# Substitutions in a minibinder against N-(5'-phosphoribosyl)anthranilate isomerase

The target was N-(5'-phosphoribosyl)anthranilate isomerase from Desulfurella amilsii.

Target sequence: MKFCGMTNLEDVFYSLDLGVDFIGFVFYKKSPRFIKPQEVKNILKQLPKDTKSVGVFIEENENEIISIMDYCGLKYAQVYNDLNIQSTIRAYRIKDTLPDKVYDGLILLDSLTAQVGGSAQKFDWSILEDFCAIDRAFIAGGVSLDNIEAIAKHKPYGVDLVSSLESFPGKKDPVKMKNFIDKLRSTK

Starting binder sequence: SRELREFFRMKLRVVIYVAEALRRAVEEGASPEQLEFLAEALERAHRAMVAALREVEREERRRR

All structures and outcomes below were predicted by a structural model, and none was verified by measurement.

## Design 1: M10I and R44M

The starting binder served as the first reference, meaning the best design so far. Its M10, in helix 1, lay against target Y14, L18 and K178, while its R44, in helix 2, formed a salt bridge with target E10. With M10I and R44M together, predicted binding was weaker, and both were dropped.

The binder could not be placed reliably. Removing the charge opposite E10 may have hurt, as may replacing a flexible methionine with a branched isoleucine, but the effects could not be separated.

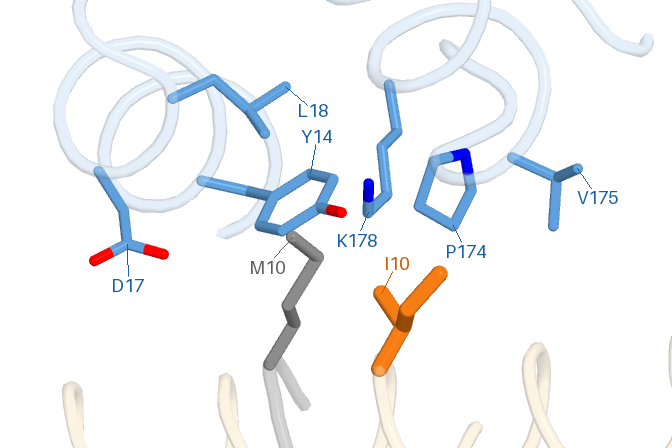
Binder M10I, with the old side chain in gray, the new one in orange, and target Y14, D17, L18, P174, V175 and K178 in blue. Throughout, dashed lines are the polar contacts of just the one model drawn; a bond that most other predictions lack is treated as absent in the text.

## Design 2: A21S

A21S added a hydroxyl to a helix 1 alanine that only grazed target Q46. Predicted binding was essentially unchanged, so the reference kept alanine.

The serine brushed target F13 and Q46, and binder M10 lost its contact with target K178. Serine was probably small enough to fit while adding little here.

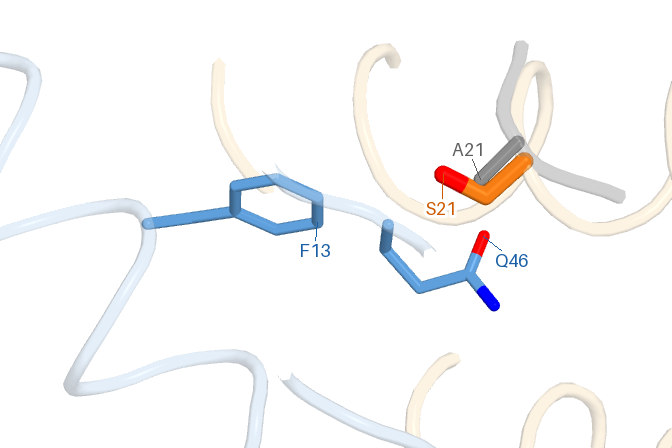
Binder A21S beside target F13 and Q46.

## Design 3: E6R and A21L

E6R reversed a helix 1 charge in slight contact with target K178, and A21L enlarged the alanine near target Q46. The pair weakened predicted binding and was set aside.

No dependable model of the complex emerged. Arginine might have been repelled by K178, or leucine might have crowded the space beside Q46.

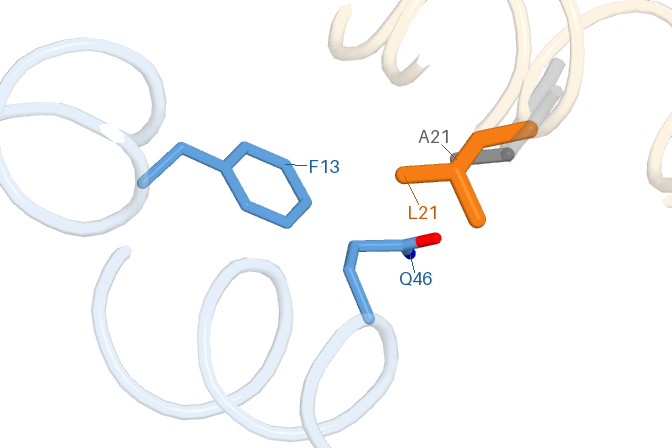
Binder A21L with target F13 and Q46.

## Design 4: R24Q and L38E

R24Q replaced a helix 1 arginine with no consistent target partner, and L38E replaced a helix 2 leucine resting on target Q46. Binding was predicted to be weaker, and the reference stood.

The binder's position was uncertain. Burying a carboxylate where leucine had been could be costly, although a contribution from R24Q could not be excluded.

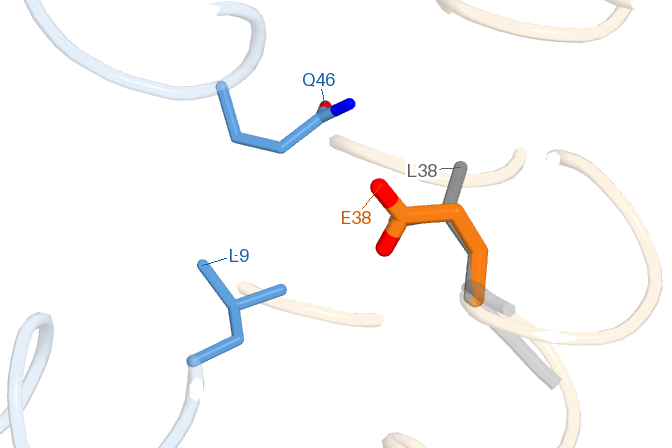
Binder L38E, superimposed on the earlier design's pose, with target L9 and Q46.

## Design 5: Q34E

Binder Q34, in helix 2, just reached target K45, and Q34E exchanged its amide for a carboxylate. Predicted binding became much stronger, making this design the reference.

E34 lay against K45 and formed a salt bridge with it, while binder K11 gained contact with target Y14. Because glutamine and glutamate are nearly the same size, the complementary charge was the likely cause.

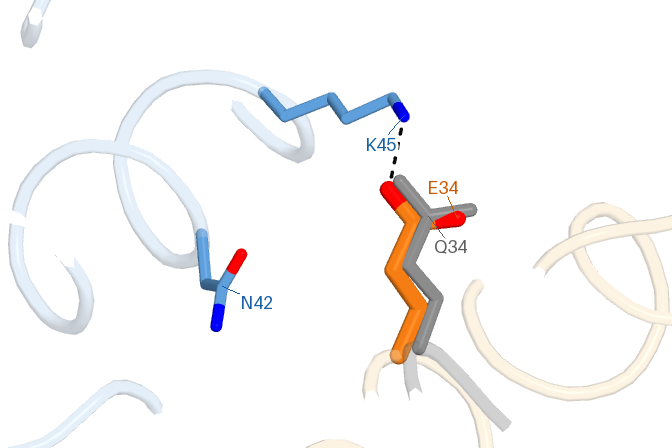
Binder Q34E near target N42 and K45.

## Design 6: E59D

E59D shortened an acidic helix 2 side chain that had no lasting contact with the target. Predicted binding stayed about the same, and the substitution was not kept.

D59 found no steady partner either, suggesting that this position lay outside the interface.

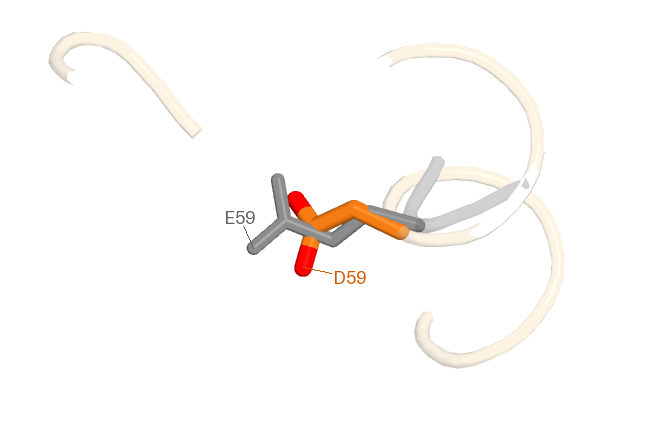
Binder E59D, with no target residue near enough to draw.

## Design 7: F7Y and F37K

F7Y added a hydroxyl to the helix 1 ring touching target Y14, P174 and V175. F37K put lysine in place of the helix 2 ring lying on target L9, N42 and I43. The result was far weaker predicted binding, and neither was retained.

The model gave no trustworthy arrangement. A charged lysine would plausibly suit the hydrophobic L9 and I43 poorly, but the tyrosine hydroxyl could also have interfered.

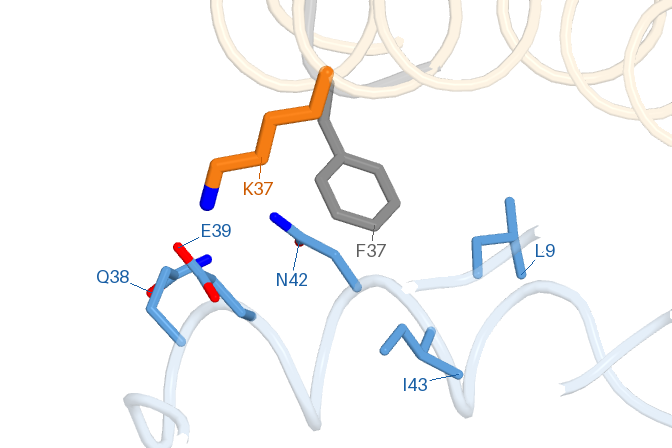
Binder F37K, overlaid on the earlier design's pose, with target L9, Q38, E39, N42 and I43.

## Design 8: A21T

A21T placed threonine where the binder's alanine lightly touched target Q46. Predicted binding weakened sharply, so alanine stayed.

There was no reliable placement from which to read contacts. Since serine had been tolerated, threonine's extra methyl group was the likely problem. Branching next to the backbone can crowd a tight site and also suits helices poorly.

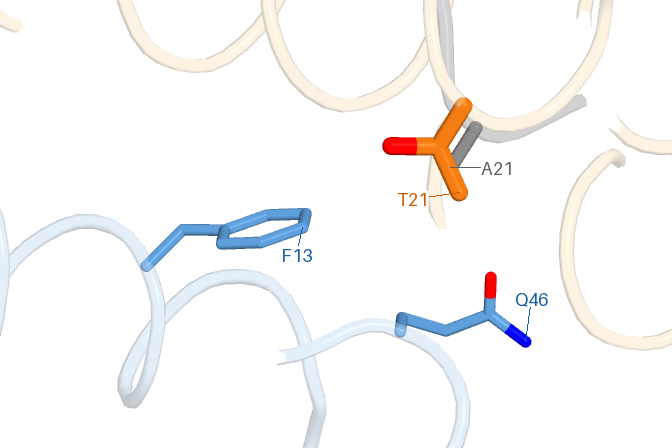
Binder A21T next to target F13 and Q46.

## Design 9: Y17M

Binder Y17, in helix 1, rested against target F13 and D17 and hydrogen-bonded to D17. Y17M made little difference to predicted binding and was not adopted.

Methionine touched both residues without the hydrogen bond. Binder E34 gained a hydrogen bond to target Q46, while binder K11 and V14 lost contact with target Y14 and F13, respectively. These shifts may have balanced out, and the aromatic ring appeared dispensable.

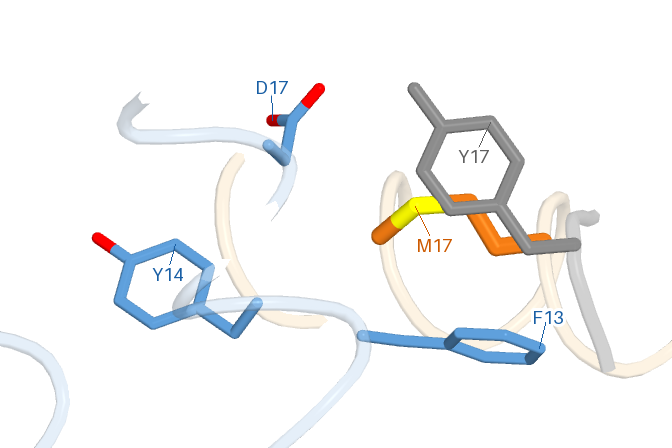
Binder Y17M with target F13, Y14 and D17.

## Design 10: Y17R

Y17R exchanged the same tyrosine, with its contact to target F13 and hydrogen bond to target D17, for arginine. Predicted binding was stronger, and R17 joined E34 in the reference.

Arginine kept both contacts and formed a salt bridge with D17. Its long side chain probably covered F13 much as methionine had, while supplying a charge that both neutral residues lacked.

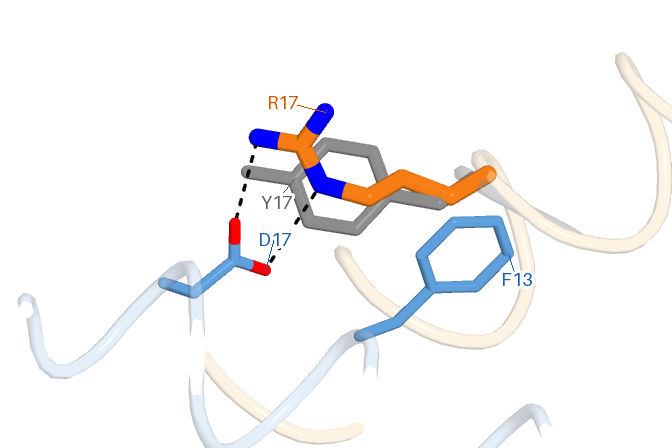
Binder Y17R with target F13 and D17.

## Design 11: R44Q

R44Q put a shorter, neutral side chain in place of the helix 2 arginine paired with target E10. Much weaker binding was predicted, and R44 was retained.

Q44 touched target N8 instead. Binder K11 formed a salt bridge with E10 and binder A45 also contacted it, while binder A21 lost contact with target Q46. The new contacts apparently could not replace the original salt bridge, a reading consistent with design 1.

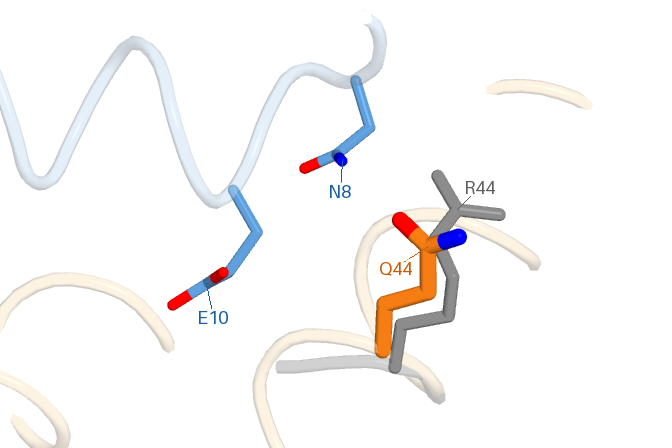
Binder R44Q near target N8 and E10.

## Design 12: E3D and F37H

E3D shortened a helix 1 residue with no regular target contact, and F37H changed the ring seated on target L9, N42 and I43. Together they made predicted binding far weaker, and both were discarded.

D3 still had no steady partner, and H37 kept only N42. The loss of hydrophobic contact seemed the likelier cause, though this pair alone could not establish it.

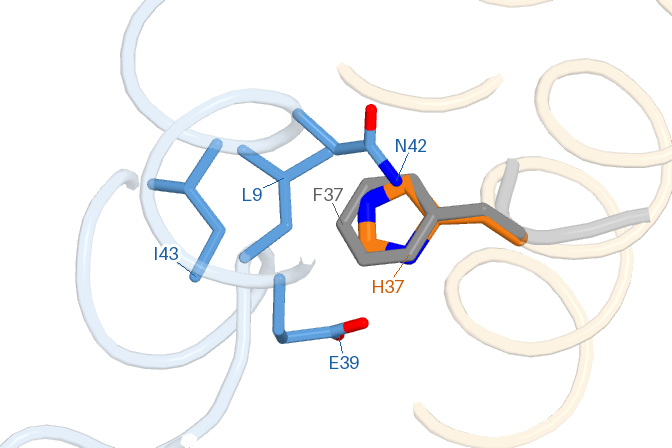
Binder F37H with target L9, E39, N42 and I43.

## Design 13: F7I and A21S

In the current reference, binder F7 lay against target V175 and K178, and binder A21 against target Q46. Combining F7I with A21S strengthened predicted binding, and both were carried forward.

I7 kept the same partners, while S21 touched Q46 and now hydrogen-bonded to it. Either that bond or a better fit of isoleucine could have helped. A21S alone had changed little in the starting binder, but the background now differed, so neither substitution could take sole credit.

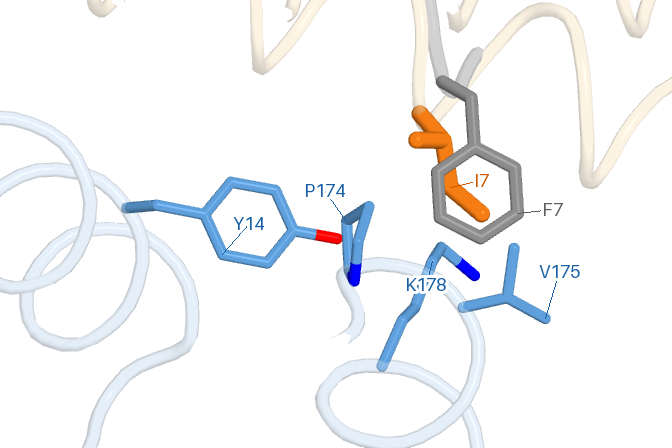
Binder F7I among target Y14, P174, V175 and K178.

## Design 14: F37H

F37H was made by itself, at a phenylalanine now contacting target L9, E39, N42 and I43. Predicted binding was much weaker, leaving the reference as it was.

Histidine again touched only N42, and binder E33 lost its hydrogen bond to that target residue. F37H was therefore harmful without E3D, probably because its smaller, more polar ring failed to cover L9 and I43.

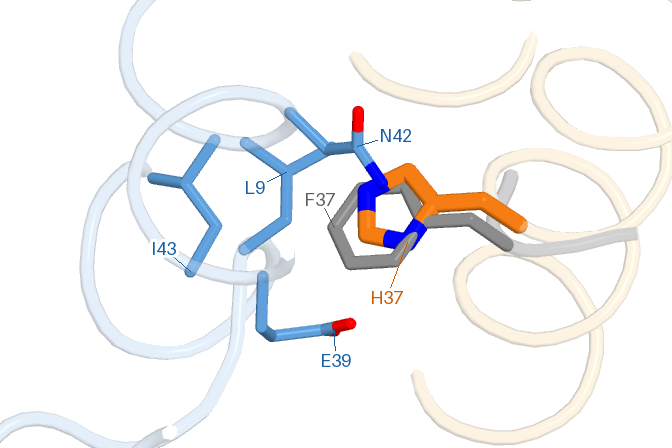
Binder F37H beside target L9, E39, N42 and I43.

## Design 15: E36R

E36R reversed the charge of a helix 2 residue lacking any persistent target contact. Predicted binding held roughly level, and the reference kept E36.

The arginine did not engage the target either. Charge seemed to matter little without a partner, even next door to binder F37.

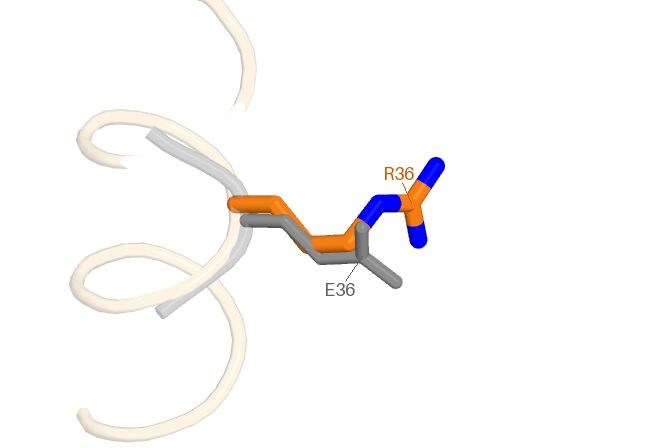
Binder E36R, with no target residue within drawing distance.

## Design 16: A41H

A41H introduced a ring where a helix 2 alanine sat against target L9. This greatly weakened predicted binding, and alanine was kept.

The model could not settle on a bound arrangement. The helix probably approached L9 too closely to accommodate a bulky, polar histidine.

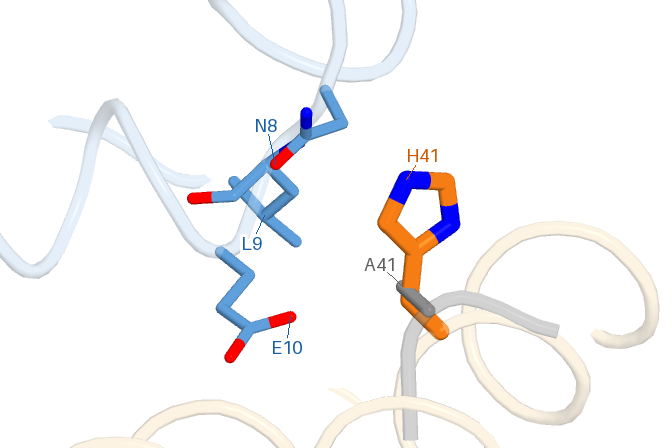
Binder A41H near target N8, L9 and E10.

## The final design

Design 13 was the best overall. It carried F7I, Y17R, A21S and Q34E, and its predicted binding was much stronger than that of the starting binder, with a confidently modelled interface.

Final binder sequence: SRELREIFRMKLRVVIRVAESLRRAVEEGASPEELEFLAEALERAHRAMVAALREVEREERRRR

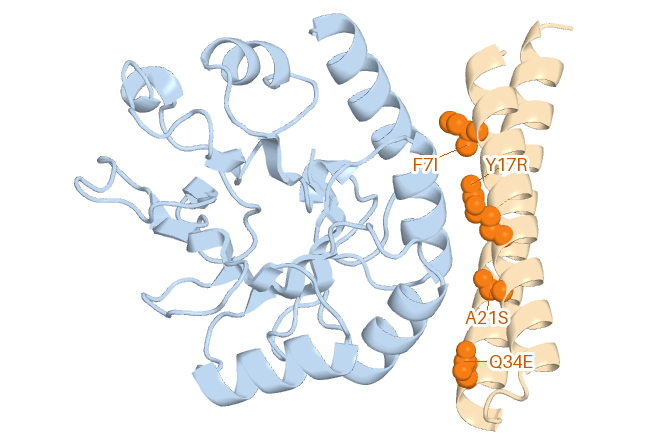
The whole final complex, with the target in pale blue, the binder in pale orange, and side chains that differ from the start as orange spheres.

## What this target wants from a binder

The predictions favored charges placed directly opposite complementary ones: binder E34 against target K45, binder R44 against target E10, and binder R17 against target D17. Binder R13 also paired with D17 but was never varied. Substitutions at binder positions 36 and 59, which lacked partners, made little difference.

Hydrophobic contact was favored alongside these salt bridges. On helix 2, this meant phenylalanine at position 37 over target L9 and I43, and a small alanine at 41 against L9. On helix 1, the final model placed I7 against target V175, M10 against target Y14 and L18, and V14 and V18 against target F13, although their separate contributions were not tested. Binder position 21 suited alanine or serine, with serine able to hydrogen-bond to target Q46.

The predictions argued most clearly against a polar replacement for binder F37, a neutral replacement for binder R44, a bulky side chain at 41 and a branched one at 21.